The target is NADH dehydrogenase from Rhodobacterales.

Target sequence: MKTFVKTTTLCLALSPLAAFAQDVEVTDDQLDSLRAAMVTAGCTIADEASATLVETTTGFNEETLSSIVAQLRVLNEIVDASDEGGITLISGACAS

Starting nanobody, numbered sequentially along its chain: QVQLVESGGGLVQAGGSLKVSCAASGRTLSTDTMAWFRQAPGKEREFVSGINAGGSTNYADSVKGRFTISRDNTKNTVSLQMDSLKPEDTAVYYCAASESKSLISGKLFFYRYWGQGTQVTVSS

The predicted pose of the binder on its target:
Amino acid sequence: MKTFVKTTTLCLALSPLAAFAQDVEVTDDQLDSLRAAMVTAGCTIADEASATLVETTTGFNEETLSSIVAQLRVLNEIVDASDEGGITLISGACAS
Amino acid sequence: QVQLVESGGGLVQAGGSLKVSCAASGRTLSTDTMAWFRQAPGKEREFVSGINAGGSTNYADSVKGRFTISRDNTKNTVSLQMDSLKPEDTAVYYCAASESKSLISGKLFFYRYWGQGTQVTVSS
């Protein structure tokens, strides 16, 4: 919440803001698309190849992907990976 | 609560120099990978430079040789010295942090923490 939020927060053009590039809400369809793409990629994205695979699989640009991942972090579905880096989905099919 | 706060932006003439800095509170940066991104009007945010916990650095090709990233763990800061500035360097500059000790990536979604940005304007 507060971290980025930007008063919770979503927005545009005048906002050089992480928080706020966005008045754009992340939709349920976008969340589902990224969840599925991460399952396909093996649940963890920790290198450029797997990051590119997620981009091409979902068709989302970098800014949109960043927003969706941020929301999945808020929902406790993505954790930051080990010291080597990356992100891991821990919900749904990746929960086991 | 983690905050990253950028400072040092401003207006500078082409060929000039400027240093932007990022101070963190609520989290010690010494084990993080830190990066600078920038966003020019009408463009997506792009990677500028990064530095990992071990001190290894990476730079976008467009800024190599002109920009230098550094970190000061005692002040809990990361800085970007920008020399030989060009009008195309005009952008909002964002500080970002990832909990990774080693991965320096240009992909936005790897960075969990972001500052609100500081404007750098380079006039001709």
């Amino acid at each position: 919440m507060k971290t980025f939020v930007k008063t919770t927060t979503l927005c545009l053009a005048l906002s050089p803001l992480a928080a706020f590039a966005q008045d754009v809400e992340v939709t349920d369809d976008q969340l589902d698309s990224l969840r599925a793409a991460m399952v396909t990629a093996g649940c963890t994205i920790a290198d450029e190849a797997s990051a590119t695979l997620v981009e091409t699989t979902t068709g989302f640009n970098e800014e949109t992907l960043s927003s969706i991942v941020a929301q999945l972090r808020v929902l406790n579905e993505i954790v930051d990976a080990s010291d080597e880096g990356g992100i891991t989905l821990i919900s749904g099919a990746c929960a086991s | 609560q983690v905050q990253l706060v950028e400072s040092g932006g401003g207006l500078v003439q082409a060929g000039g120099s400027l240093k932007v800095s990022c101070a963190a509170s609520g989290r010690t940066l010494s084990t993080d990978t830190m990066a600078w991104f920038r966003q020019a009007p009408g463009k997506e945010r792009e990677f500028v430079s990064g530095i990992n916990a071990g001190g290894s650095t990476n730079y976008a090709d467009s800024v190599k040789g002109r920009f230098t990233i550094s970190r000061d763990n005692t002040k809990n800061t990361v800085s970007l010295q920008m020399d030989s500035l060009k009008p195309e360097d005009t952008a909002v500059y964002y500080c970002a942090a990832s909990e990774s000790k080693s991965l320096i990536s240009g992909k936005l979604f790897f960075y969990r923490y972001w500052g609100q940005g500081t404007q750098v304007t380079v006039s001709s």

Every structure and outcome here comes from a computer prediction, with nothing measured in the lab.

What does S100Y+S102R+Y111E do to the starting design, the first baseline? Predicted binding is greatly reduced. In the binder's CDR3 loop, S100 and S102 only graze the target around D83 and E84, and Y111 grazes target R73. The variant cannot be placed reliably on the target, so there are no new contacts to explain the loss.

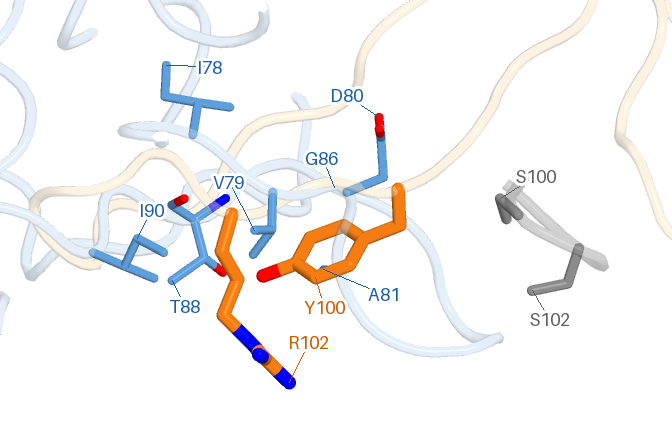
S100Y and S102R are laid onto the earlier pose near target D80, A81 and G86, with old side chains gray, new ones orange and target residues blue. The close-ups each come from a single predicted structure, whose polar contacts are dashed; the description keeps to bonds found in a majority of the models.

How does Y111P+R112K fare? It is expected to be a much weaker binder. In the baseline, binder R112 rests against target R73 and forms a salt bridge with target D80. Lysine keeps the charge, while proline restricts the backbone and might distort the loop, but no dependable pose emerges to test that idea.

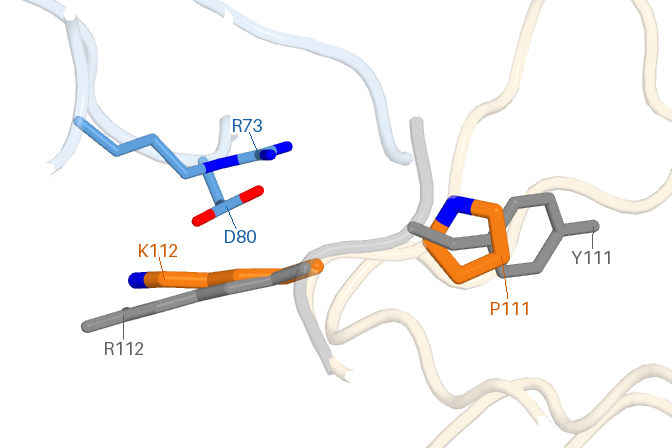
Y111P+R112K is overlaid on the earlier pose beside target R73 and D80.

What comes of E99D+K107R, which preserves both charges? Predicted binding is essentially unchanged, and the baseline stays. Binder R107 keeps the lysine's salt bridges to target E55 and E62, adds one to E48 and hydrogen-bonds to T52. Binder D99 still sits against the like-charged target D80, and binder R112 loses its bridge to D80. The gains and losses may cancel.

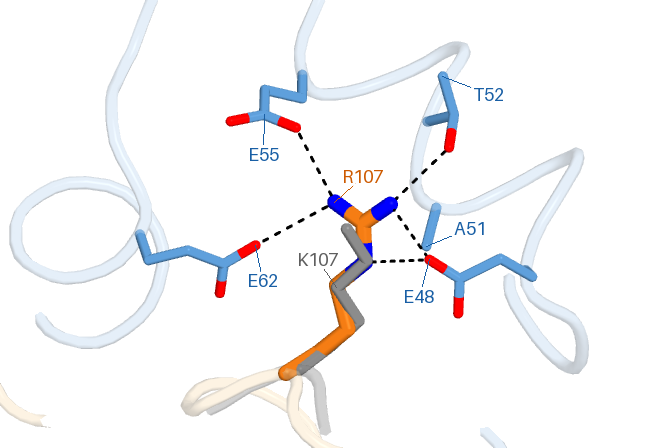
K107R is shown with target E48, A51, T52, E55 and E62.

What is the effect of L103H+K107N? Predicted binding is sharply reduced, and the model finds no trustworthy placement. Binder L103 has only slight contact in the baseline, whereas K107 pairs with target E55 and E62. A short, neutral asparagine cannot form those salt bridges, a plausible cost, although the histidine may also contribute.

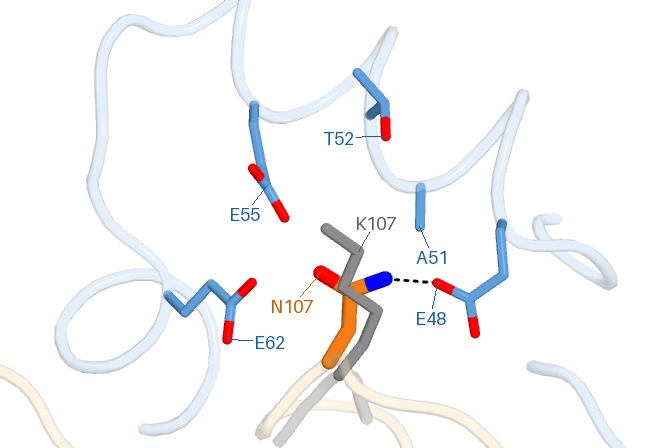
K107N appears among target E48, A51, T52, E55 and E62.

How does the design respond to S102H+L108Y? It is expected to bind far more weakly. Binder L108 lies against E62, E63 and S66 on a target helix. Tyrosine keeps the backbone hydrogen bond to E62 but loses S66, and the binder's framework R45 loses its salt bridge to target E63. Binder position 102 remains peripheral, so the ring may be a poor fit on this helix, though its effect is not isolated.

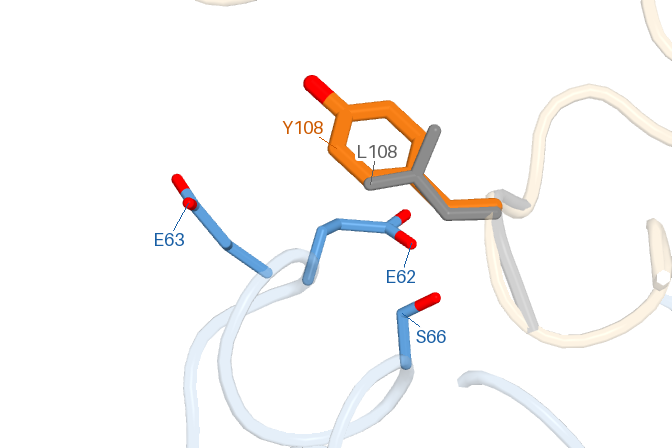
L108Y is drawn with target E62, E63 and S66.

Where does S100L+L103V+R112K leave predicted binding? It is greatly reduced. Binder L100 gains contact with target G85 and G86, V103 stays at the margin, and K112 keeps the salt bridge to target D80 while no longer resting against it. Binder F110 also loses target A51. These modest changes do not clearly explain so large a drop.

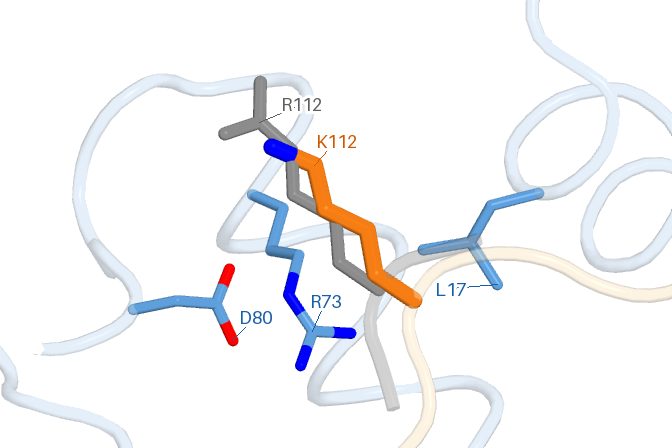
R112K is shown near target L17, R73 and D80.

What happens with K101R+K107R? Predicted binding is improved, and this design becomes the baseline. As in the third round, binder R107 reaches target E48 and T52 as well as E55 and E62, and arginine's broad, positive tip seems suited to this acidic cluster. Binder R101 trades the lysine's contacts with target D83 for a backbone hydrogen bond to S82. K107R brings no net gain alongside E99D, so neither substitution can take sole credit.

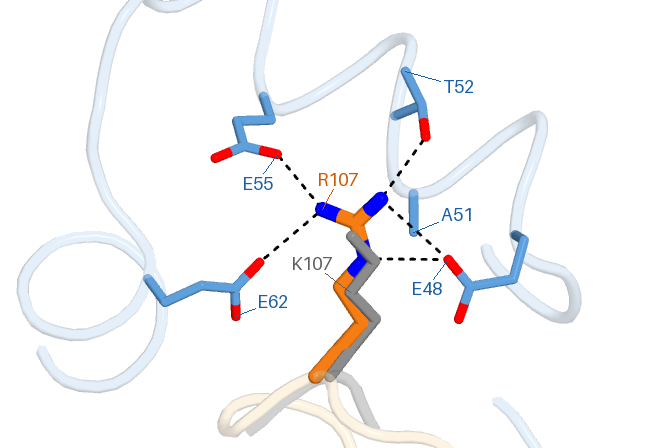
K107R is seen beside target E48, A51, T52, E55 and E62.

How does L29F+G106I+R112A compare with this baseline? It is expected to be a much weaker binder. Binder position 29, in CDR1, makes no lasting target contact with either side chain, and position 106 only brushes target E48. Alanine at 112 gives up the salt bridge to target D80, and binder F110 loses target A46. These losses may matter, but so may effects on loop shape.

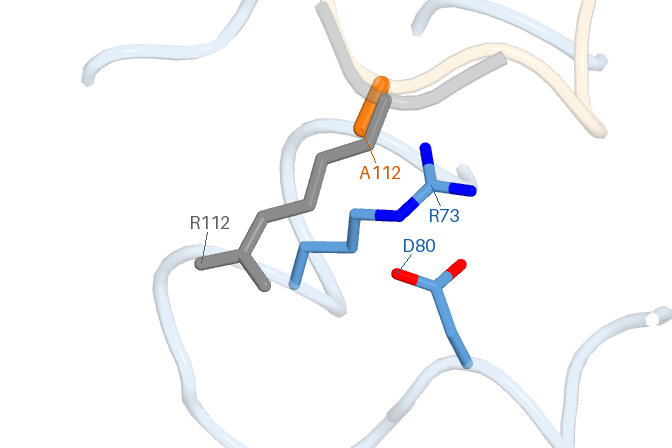
R112A is drawn beside target R73 and D80.

What follows from E99T+R107N+R112Y? Predicted binding is severely reduced, and the bound arrangement becomes uncertain. The substitutions remove the binder charges that pair with target E48, E55 and E62 on one side and D80 on the other. That probably outweighs any relief from taking away binder E99's negative charge next to D80.

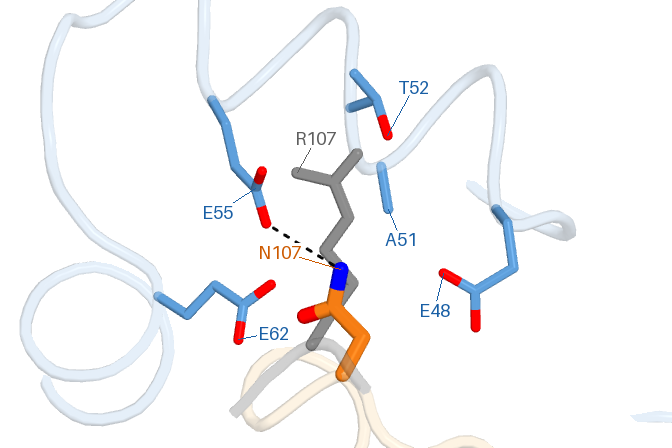
R107N is shown with target E48, A51, T52, E55 and E62.

What does R101Q+F110L+Y111W do? It greatly reduces predicted binding. Binder F110 covers target I45, A46, A51, G86 and I87, while the smaller leucine reaches only I45 and I87. Binder Q101 loses the backbone bond to target S82, W111 makes no persistent contact, and the framework loses hydrogen bonds to target N61 and E63. Poorer coverage of the nonpolar patch is one likely contributor.

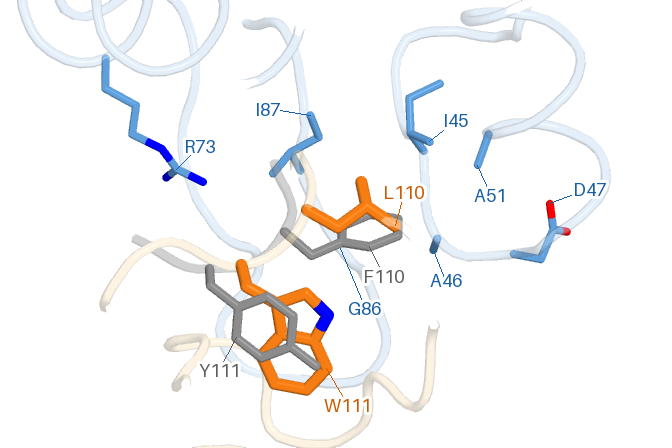
F110L and Y111W appear with target I45, A46, A51, R73, G86 and I87.

How does R101K+L103G+G106S turn out? The variant is expected to bind much more weakly. Binder residues 100 to 102 gain hydrogen bonds to the target backbone at D83 and G85, but G103 lacks the leucine's contact with G85. Binder F109 loses its backbone bond to target R73, F110 loses target A46, and S106 makes no stable contact. Adding one glycine and removing another may alter the loop's preferred shape.

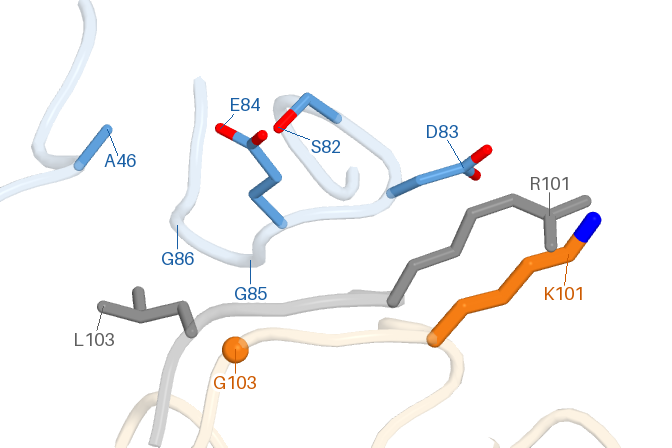
L103G and R101K are shown by target A46 and the stretch from S82 to G86.

What is the result of E99N+R112A? Predicted binding is strongly reduced. Binder N99 stays against target D80 without the glutamate's like charge, but A112 cannot bridge to D80 and only skims it and R73. Binder F109 also loses its backbone bond to target R73. In this setting, removing the repulsion apparently does not make up for cutting position 112 back to a methyl group.

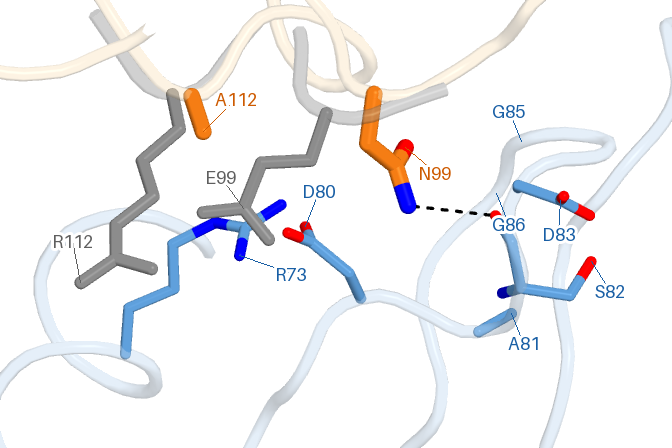
E99N+R112A is drawn with target R73, D80, D83 and G85.

How does S98M+E99N+F109W fare? It is expected to be a stronger binder and becomes the baseline. The pose shifts, and binder W109 keeps target I45, A51, L65 and I87, gives up V69 and R73, and adds V54, E55, E62 and S66. It also hydrogen-bonds to E55, as an indole ring can and a phenyl ring cannot. Binder N99 leaves target D80 for D83 and a backbone bond with G85, which binder M98 only brushes. Binder R101 gains a salt bridge to target D83, while R107 loses its bridge to target E62. The tryptophan looks well suited here, but the credit belongs to the combination.

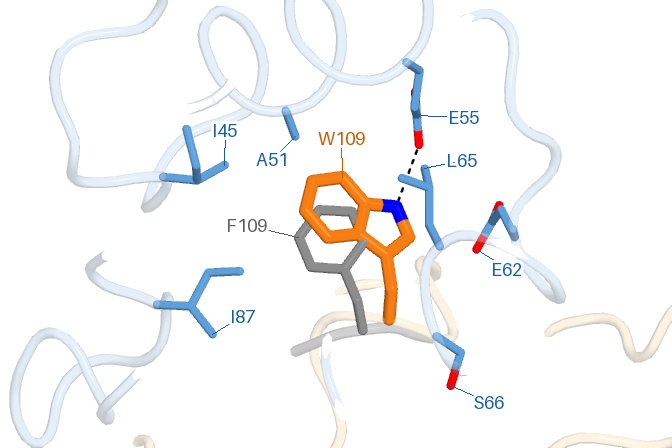
F109W is shown among target I45, A51, E55, E62, L65, S66 and I87.

What does S100R+R112L do to this baseline? Predicted binding is greatly reduced. Binder R100 adds a hydrogen bond to the backbone of target A46, and L112 touches target R73, D80 and I87 but forms no salt bridge. The pose moves, and binder N99 and R101 lose their backbone bonds to target G85 and D83. Losing that pairing may cost more than the new contacts supply.

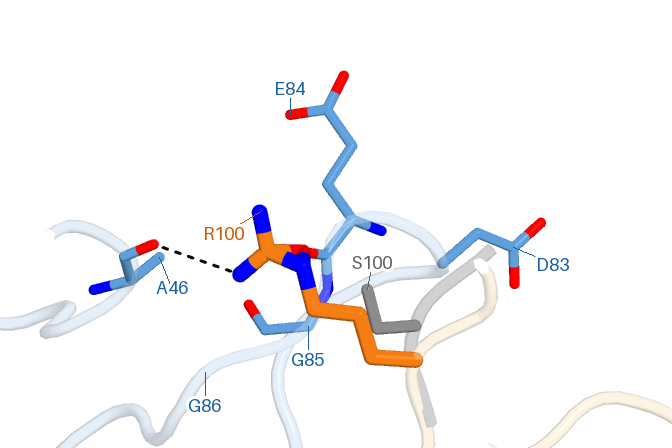
S100R is drawn near target A46, D83, E84, G85 and G86.

What about N99E+G106R+W109Y? This is expected to be a far weaker binder. Binder Y109 still hydrogen-bonds to target E55 but lacks the tryptophan's contacts with A51, V54 and I87. Binder E99 returns a negative charge to target D80's side, and R106 finds no lasting partner. Binder R107 loses target T52, and F110 loses target A51 and G86, suggesting that this whole stretch sits less snugly.

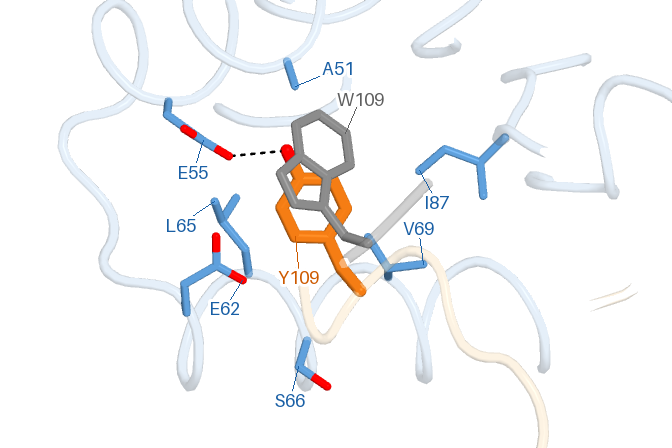
W109Y appears with target A51, E55, E62, L65, S66, V69 and I87.

How does R101P+W109F+F110L compare? Predicted binding is reduced. Proline has neither a charge nor a backbone NH, and binder P101 rests on target E84 in place of the arginine's bonds to D83. Binder F109 keeps much of the tryptophan's footprint without the hydrogen bond to target E55, and L110 trades target A51 and G86 for I87. Any of these could contribute.

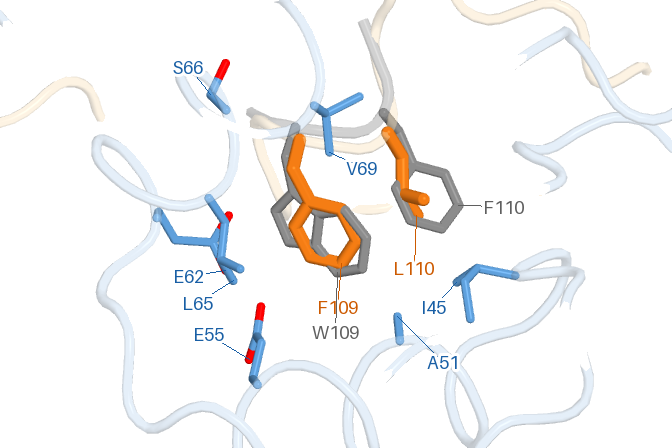
W109F and F110L are shown with target I45, A51, E55, E62, L65, S66 and V69.

What comes of R101K+R112Q? Predicted binding is about unchanged, so the baseline is kept. Binder K101 preserves both the backbone bond and the salt bridge to target D83. Binder Q112 stays against target R73 and loses the bridge to D80, and binder N99 loses its bond to target G85. Neither lost bond appears indispensable here, perhaps because glutamine also removes a like charge beside R73.

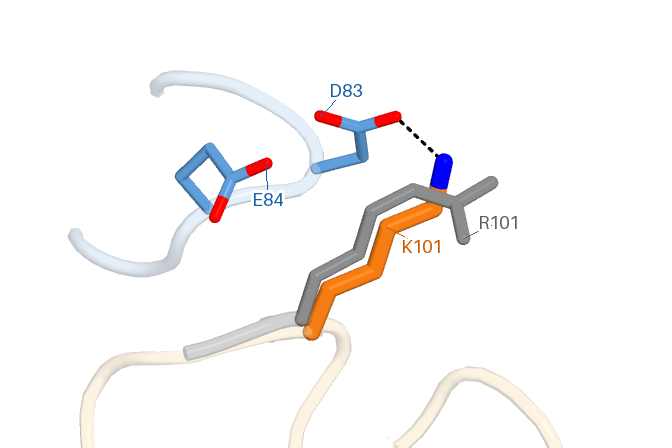
R101K is drawn beside target D83 and E84.

The best design overall carries S98M+E99N+K101R+K107R+F109W, from the seventh and thirteenth rounds. It has a confidently modelled interface and is expected to be a much stronger binder than the starting nanobody.

Its sequence: QVQLVESGGGLVQAGGSLKVSCAASGRTLSTDTMAWFRQAPGKEREFVSGINAGGSTNYADSVKGRFTISRDNTKNTVSLQMDSLKPEDTAVYYCAAMNSRSLISGRLWFYRYWGQGTQVTVSS

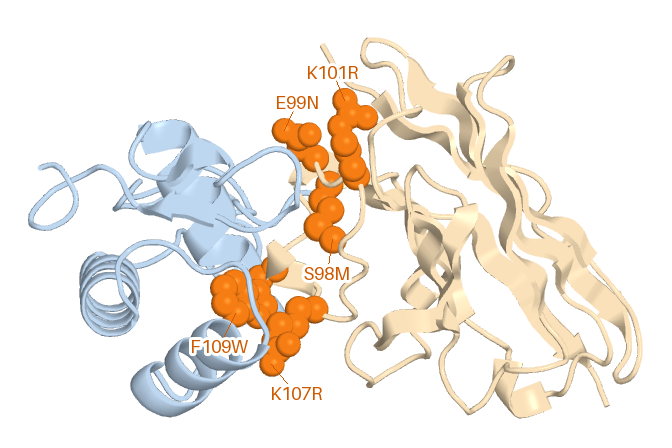
The whole final complex shows the target in pale blue and the binder in pale orange, with side chains that differ from the start as orange spheres.

What, then, does this target want from a binder? The predictions favor a CDR3 that combines aromatic bulk with well-placed positive charge. Binder W109 and F110 cover the nonpolar surface around target I45 and A51, with the tryptophan extending to V54, L65 and I87 and bonding to E55. Binder R107 engages target E48, T52 and E55, while binder L108 and framework E44 and R45 meet target N61 to E63. Along the target's D83 to G85 loop, the favored binder residues are a neutral asparagine at 99, small serines at 100 and 102, and arginine or lysine at 101. Binder position 112 suits a long polar side chain, either arginine bridging to target D80 or, alongside K101, glutamine.

The predictions disfavor binders with asparagine at 107, tyrosine at 108, leucine at 110, alanine at 112, bulky residues at 100, or replacements for L103 and G106. Because every round changes several positions, these preferences are inferred from combinations, and added contacts do not by themselves mean improved predicted binding.